The target is Polyhydroxyalkanoic acid system protein.

Target sequence: MASPIIISVPHELGRAEARRRIEAGFAKIINPLPGSSGARSERWDGDRLIFSVAALGQTVSGVIDVLDAAVVMEIELPGVLRVIAGGLKERLQKVGQLLLTRK

Starting minibinder sequence: SKEEEDRAMAEFLNSLLRIVYSLAGGLSEEETYEFLKYIFEEWGENVVEKLIENVKNDSFFSREDYELAKRVLEQIKEEAQ

In silico complex, binder last:
């Protein structure tokens, strides 16, 4: 059963600044990963980031929408991460809030 | 071979764990238990052991991360008897 986690983080930054923070944060996360496999993609469609990372039959994929007053993320987790989805969602919500309310 | 497959899976899981820690600031002991128990049941003890060795040798993770994972694996092994 593949139910995505959905995370919504309100912000008062405005879309442009929120977009910059999300883009920088995502880049920091993905840059240390081994890139030689060729099994990952990311693209921006306007202010929507669409991403996928797949290897060995396991996939993490999702969509991050940067909106005027919130950032909404919908992330599909492989089974190994789904077992901690509740805690992961809670932590990601908290980290997102810190990222989007700090200077 | 099975040994090669286990090593590859452990390397992949190490990369996933790096992402999770970067996003979430780490895992609680309960979350670590659920994560490792899933791997143990799905791919076996050898994969978990290789993952923990990768964590030990990966400077991204702290000594505390490694020690927690080891403690949790011993708990899982005791429960599996």
């Amino acid at each position: 059963m593949a139910s995505p986690i959905i995370i919504s983080v309100p912000h008062e930054l405005g879309r442009a600044e929120a977009r910059r923070r999300i883009e920088a944060g995502f880049a920091k996360i993905i840059n240390p990963l081994p890139g030689s496999s060729g099994a990952r993609s990311e693209r921006w469609d306007g202010d929507r980031l669409i991403f996928s990372v797949a290897a060995l039959g396991q996939t993490v994929s999702g969509v991050i929408d940067v909106l005027d007053a919130a950032v909404v993320m919908e992330i599909e987790l492989p089974g190994v991460l789904r077992v901690i989805a509740g805690g992961l969602k809670e932590r990601l919500q908290k980290v997102g809030q810190l990222l989007l309310t700090r200077k | 071979s099975k040994e090669e497959e286990d090593r590859a899976m452990a390397e992949f899981l190490n990369s996933l764990l790096r992402i999770v820690y970067s996003l979430a600031g780490g895992l609680s002991e309960e979350e670590t238990y659920e994560f490792l128990k899933y791997i143990f049941e799905e791919w076996g003890e050898n994969v978990v052991e290789k993952l923990i060795e990768n964590v030990k040798n990966d400077s991204f993770f702290s000594r505390e991360d490694y020690e927690l994972a080891k403690r949790v694996l011993e708990q899982i092994k005791e429960e599996a008897q």

Every structure and binding outcome described here comes from computational prediction, not from measurement.

Q: Were the binder to carry A8Y, how would it fare relative to the starting design?

A: Likely far worse. Ala8, in the binder's first helix, only grazes Leu56 in a target loop, and with tyrosine there the binder has no reliably predicted placement. The position may lack room for a large ring.

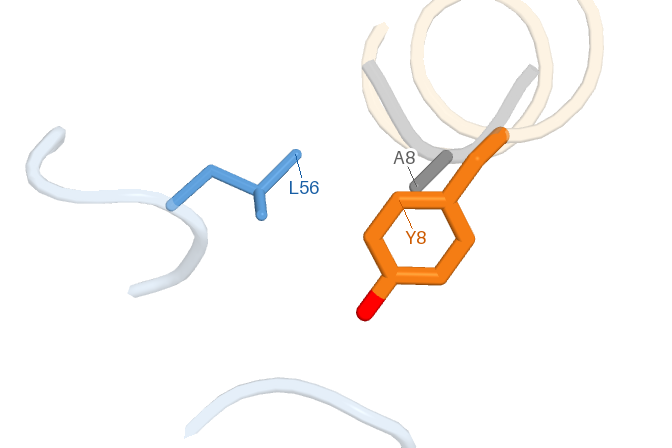
A8Y beside target Leu56, with the old side chain in gray, the new one in orange and target residues in blue. The close-ups each come from a single predicted structure, whose polar contacts are dashed; only those that persist from model to model count as bonds in the text.

Q: Would you expect A24G to destabilise the binder–target complex?

A: No, the complex is predicted to be much more stable. Ala24, in the loop after the binder's first helix, rests against target Arg91 and hydrogen-bonds to it through the backbone. Gly24 hardly meets Arg91, but binder Leu23 now reaches that residue, and binder Ile19 gains contact with target Pro32. Glycine's small size and backbone freedom may let its neighbours settle better. This variant becomes the current lead.

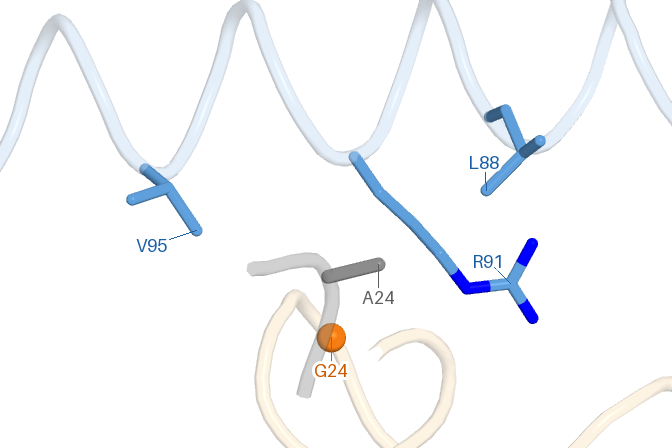
A24G with target Leu88, Arg91 and Val95.

Q: Are L23Y and I39Y together predicted to strengthen the binder's hold on the target?

A: No, predicted binding gets much weaker. In the current lead, Leu23 of the first helix nestles among target Ile29, Arg91, Leu92 and Val95, while Ile39 of the second meets target Val80. The variant finds no convincing binding arrangement. Bulky, polar-tipped tyrosines may crowd these largely nonpolar sites, though either mutation could be responsible.

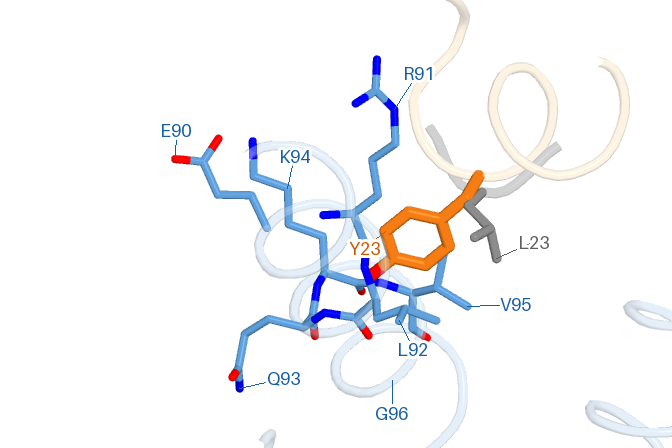
L23Y laid onto the earlier design's pose, near target Arg91, Leu92 and Val95.

Q: Is the target expected to be bound less tightly after L16S?

A: Yes, it is predicted to be held far less tightly. Leu16 in the binder's first helix lies against target Leu81, and with serine the complex cannot be modelled with confidence. A short, polar side chain probably cannot replace the hydrophobic contact between leucines.

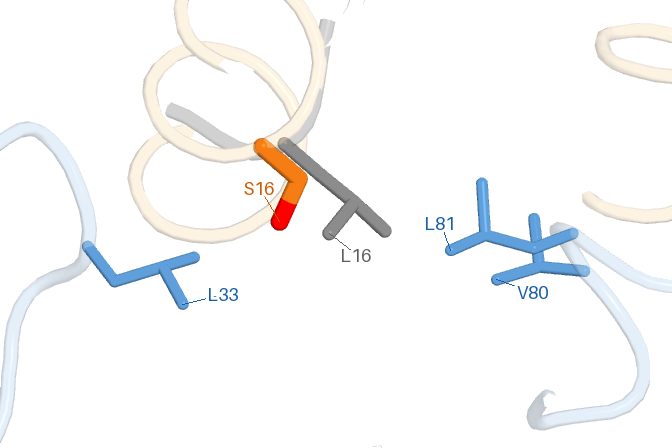
L16S superimposed on the earlier design's pose, with target Leu33, Val80 and Leu81.

Q: Are I19V and L27V likely to make the binder stickier toward the target?

A: No, it is predicted to be much less sticky. Binder Ile19 covers target Ile29, Pro32 and Leu33, whereas Leu27 in the binder's loop only brushes target Ile84 and Arg91. With both shortened, no dependable placement emerges. Lost reach at the better-packed position 19 is a plausible cause, but the mutations are not tested separately.

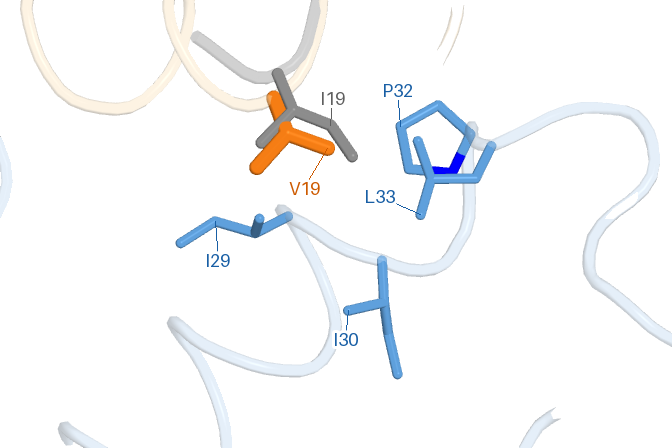
I19V with target Ile29, Ile30, Pro32 and Leu33.

Q: Were the binder to carry I19L and G26P, how would it compare with the current lead?

A: It is predicted to bind better. Binder Leu19 keeps the contacts with target Ile29 and Leu33 but gives up Pro32. In the binder's loop, Pro26 retains glycine's backbone hydrogen bond to target Arg91. Elsewhere, binder Ser15 gains contact with target Pro34, and the backbone of binder Val20 gains a hydrogen bond to Arg91.

Proline may steady the loop, or leucine may seat the helix better; their contributions cannot be separated. Both join A24G in the current lead.

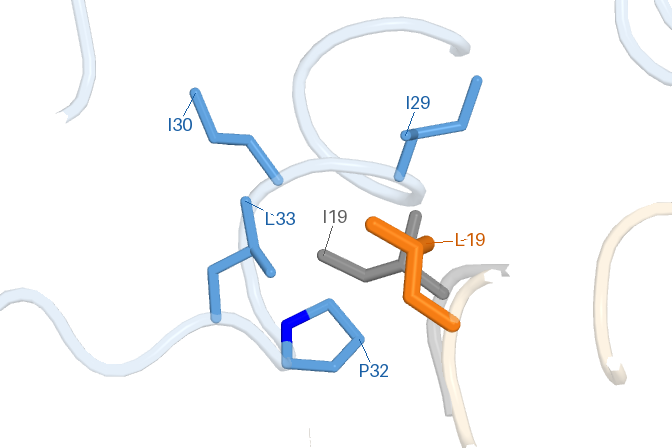
I19L with target Ile29, Ile30, Pro32 and Leu33.

Q: Would you expect G24A to destabilise the complex?

A: Yes, the modelled complex is destabilised by a wide margin. Restoring alanine gives binder position 24 closer contact with target Arg91, but binder Val20 loses its backbone hydrogen bond to that arginine. Glycine is now favored in two backgrounds, suggesting that the methyl group disturbs the loop's fit more than its contact helps.

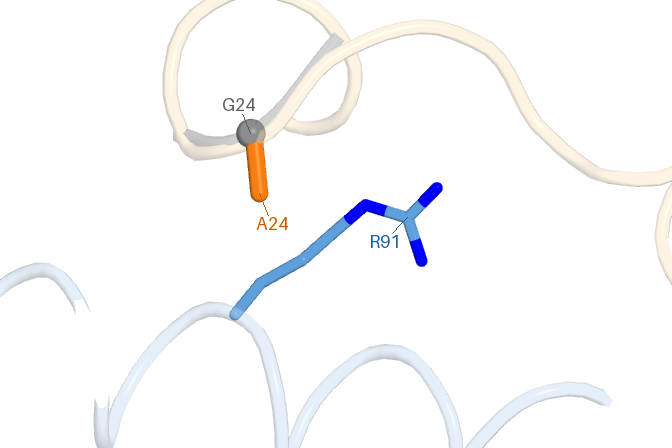
G24A beside target Arg91.

Q: Does P26Y strengthen the binder's predicted hold on the target?

A: No, binding is predicted to get weaker. Binder Tyr26 keeps the backbone hydrogen bond to target Arg91, but binder Val20 and Gly25 lose theirs, and Val20 also stops packing against it. Proline's constrained ring may help by shaping the nearby backbone around the arginine.

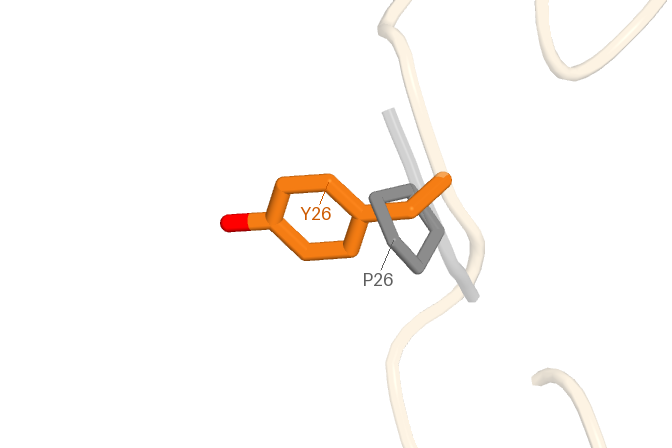
P26Y, with no target residue close enough to be drawn.

Q: Is the target predicted to be bound less tightly after F35M?

A: No, it is expected to be bound about as tightly. Phe35 in the binder's second helix sits against target Val80 and Ile84, and methionine reaches both. A long, flexible hydrophobic side chain apparently can stand in for the ring. The current lead keeps Phe35.

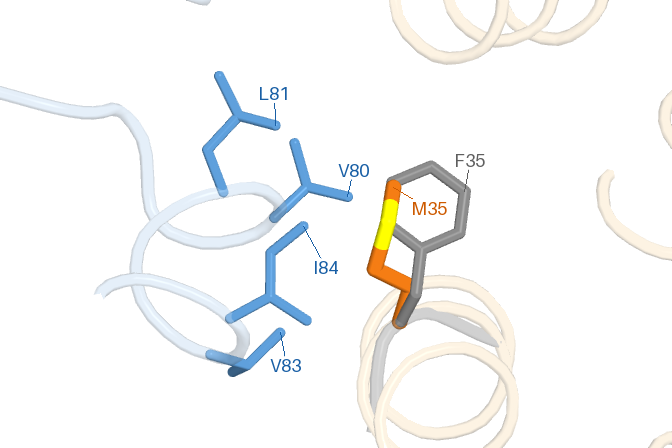
F35M with target Val80, Leu81, Val83 and Ile84.

Q: Is Y38I likely to make the binder stickier?

A: No, it is expected to be far less sticky. Tyr38 in the binder's second helix spreads over Gly79, Val80 and Val83 of a target helix, and with isoleucine the binding arrangement becomes uncertain. A broad ring may cover the surface beside the target's glycine in a way that a shorter, branched side chain cannot.

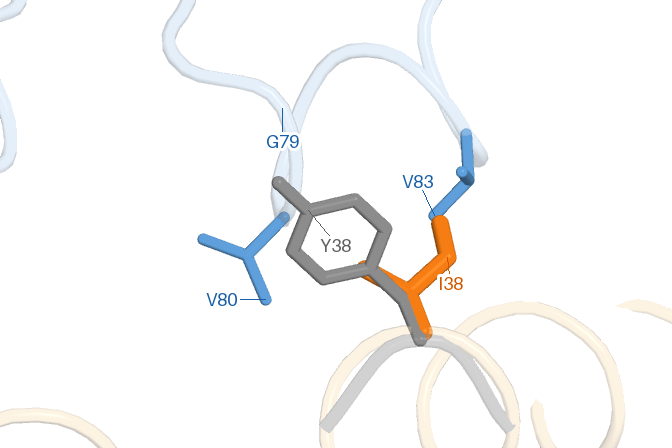
Y38I laid onto the earlier design's pose, with target Gly79, Val80 and Val83.

Q: Were the binder to carry F12L and L19Y, how would it fare relative to the current lead?

A: Likely far worse. Phe12 in the binder's first helix spans target Pro34, Ala55, Leu56 and Gln58, of which leucine keeps only Leu56. Binder Tyr19 swaps packing against target Ile29 for a hydrogen bond to its backbone, and lies against target Pro32 and Leu33.

Contacts change along the helix too. Binder Leu13 trades target Val80 for Leu56, and binder Leu16 gains target Pro34 and Leu56, while binder Met9 and Leu23 lose target Leu56 and Ile29, respectively. This suggests a less favorable seating of the helix, which either mutation might cause.

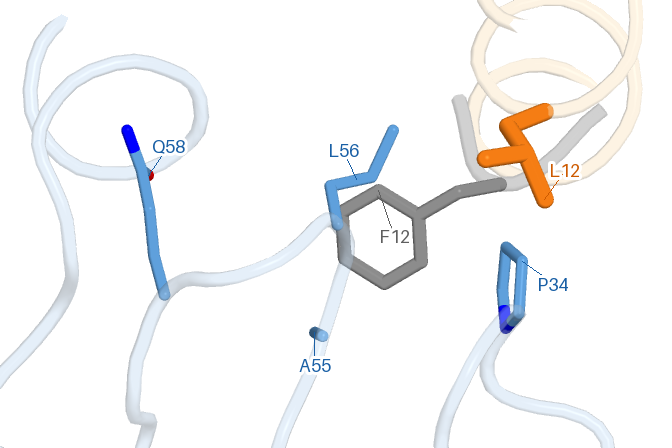
F12L with target Pro34, Ala55, Leu56 and Gln58.

Q: Would you expect L23F with Y38K to destabilise the complex?

A: Yes, a large loss of stability is predicted. Binder Leu23 contacts target Ile29 and Val95 in the current lead, and binder Tyr38 covers the patch around target Val80. The variant cannot be placed reliably. Phenylalanine may be too bulky for the first site, and charged lysine may be ill suited to the nonpolar second, but neither effect is isolated.

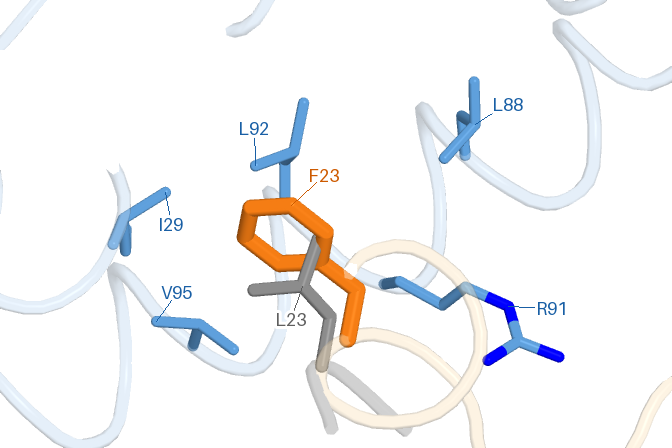
L23F overlaid on the earlier design's pose, near target Ile29, Leu88, Arg91, Leu92 and Val95.

Q: Does L23Q strengthen the binder's predicted grip?

A: No, modelled binding gets much weaker. Binder Leu23 fits against target Ile29 and Val95, whereas glutamine yields no trustworthy bound structure. Since the side chains are broadly similar in size, the likely problem is placing a polar amide against hydrophobic neighbours.

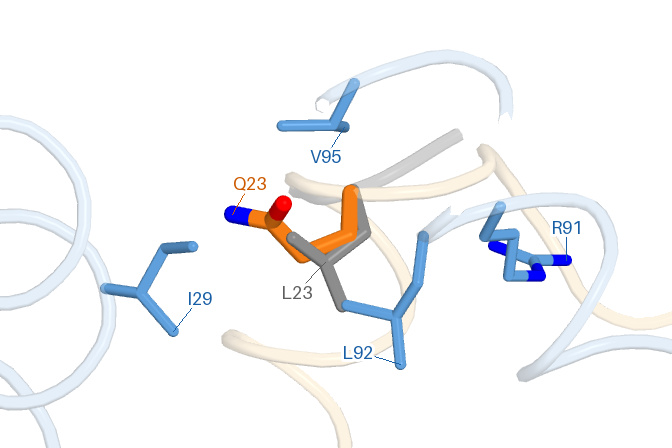
L23Q laid onto the earlier design's pose, with target Ile29, Arg91, Leu92 and Val95.

Q: Is the target expected to be bound less tightly after F35L and Y38H?

A: Yes, the predicted hold is far looser. Binder Leu35 keeps target Val80 but loses Ile84, and binder His38 keeps target Val80 and Val83 but loses Gly79. Binder Leu27 gains contact with Ile84, evidently without making up the difference. The smaller side chains seem to cover this target helix less well, although their shares of the loss are unknown.

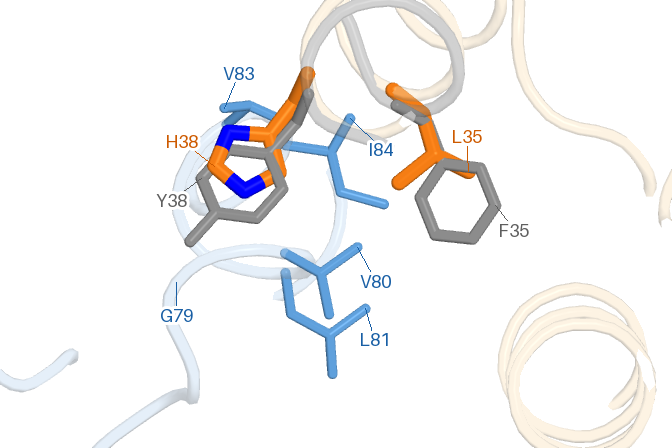
Y38H and F35L with target Gly79, Val80, Val83 and Ile84.

Q: Is V20Y likely to make the binder stickier toward the target?

A: No, predicted binding is about unchanged. Val20 in the binder's first helix touches target Ile84 and Arg91 and hydrogen-bonds to Arg91 through its backbone. Tyrosine preserves all this, reaches target Gly87 and Leu88, and adds a side-chain hydrogen bond to Arg91. Binder Leu27 also gains contact with Ile84. The contacts do not explain why no benefit follows, and the current lead keeps Val20.

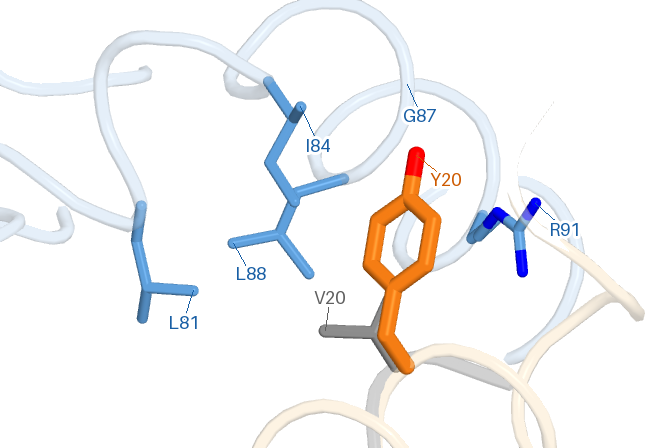
V20Y with target Leu81, Ile84, Gly87, Leu88 and Arg91.

Q: Were the binder to carry F12M and I39V, how would it fare?

A: Likely on par with the current lead. Binder Met12 holds target Leu56 and Gln58 but lets go of Pro34 and Ala55, while binder Val39 only skims target Val80, which isoleucine sat against. The lost contacts appear dispensable in this combination. Neither mutation is carried forward.

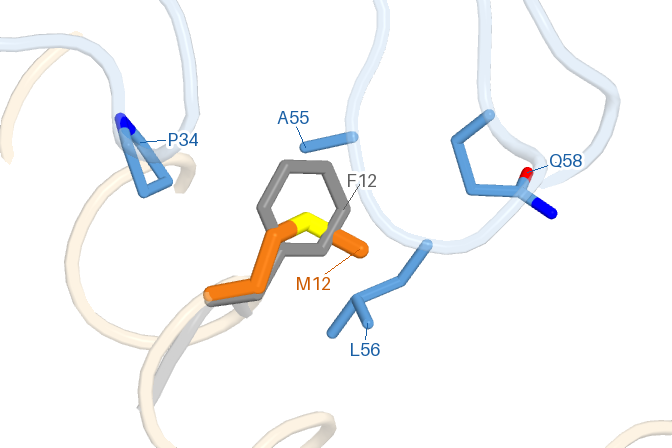
F12M with target Pro34, Ala55, Leu56 and Gln58.

The best design overall carries I19L, A24G and G26P. It is predicted to bind far better than the starting design, and its interface is modelled with confidence.

Final sequence: SKEEEDRAMAEFLNSLLRLVYSLGGPLSEEETYEFLKYIFEEWGENVVEKLIENVKNDSFFSREDYELAKRVLEQIKEEAQ

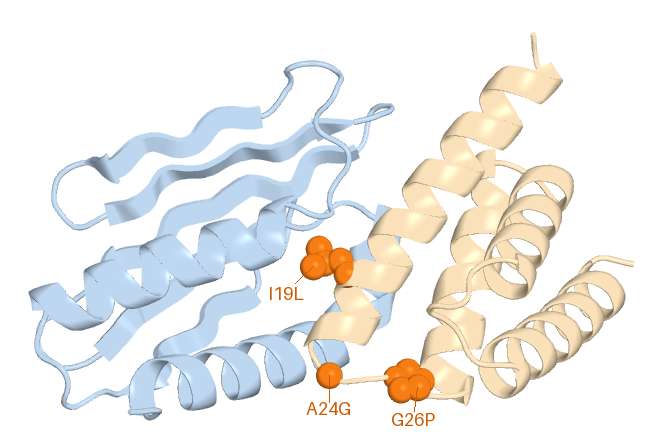
The final complex, with the target in pale blue, the binder in pale orange and the side chains that differ from the start as orange spheres.

The predictions favor a binder whose helices lay well-sized hydrophobic side chains against this target. On the first helix, that means Leu16 against target Leu81, Leu19 against target Ile29 and Leu33, and Leu23 against target Ile29 and Val95. Binder Phe12 covers the region around target Leu56, with methionine tolerated alongside I39V. On the second helix, they favor phenylalanine or methionine at position 35 for target Val80 and Ile84, and tyrosine at 38 over target Gly79, Val80 and Val83.

Between the helices, the predictions favor Gly24 and Pro26, probably because they help the backbone of binder Val20, Gly25 and Pro26 hydrogen-bond to target Arg91. Enlarging Val20 to tyrosine adds contacts without a predicted gain.

The changes to avoid in the binder are tyrosine at 8 or 26, alanine at 24, polar replacements for Leu16 or Leu23, and isoleucine at 38. Aromatic rings at 23, valine or tyrosine at 19, leucine at 12 or 35, and lysine or histidine at 38 also fare poorly, though each is seen only alongside another mutation.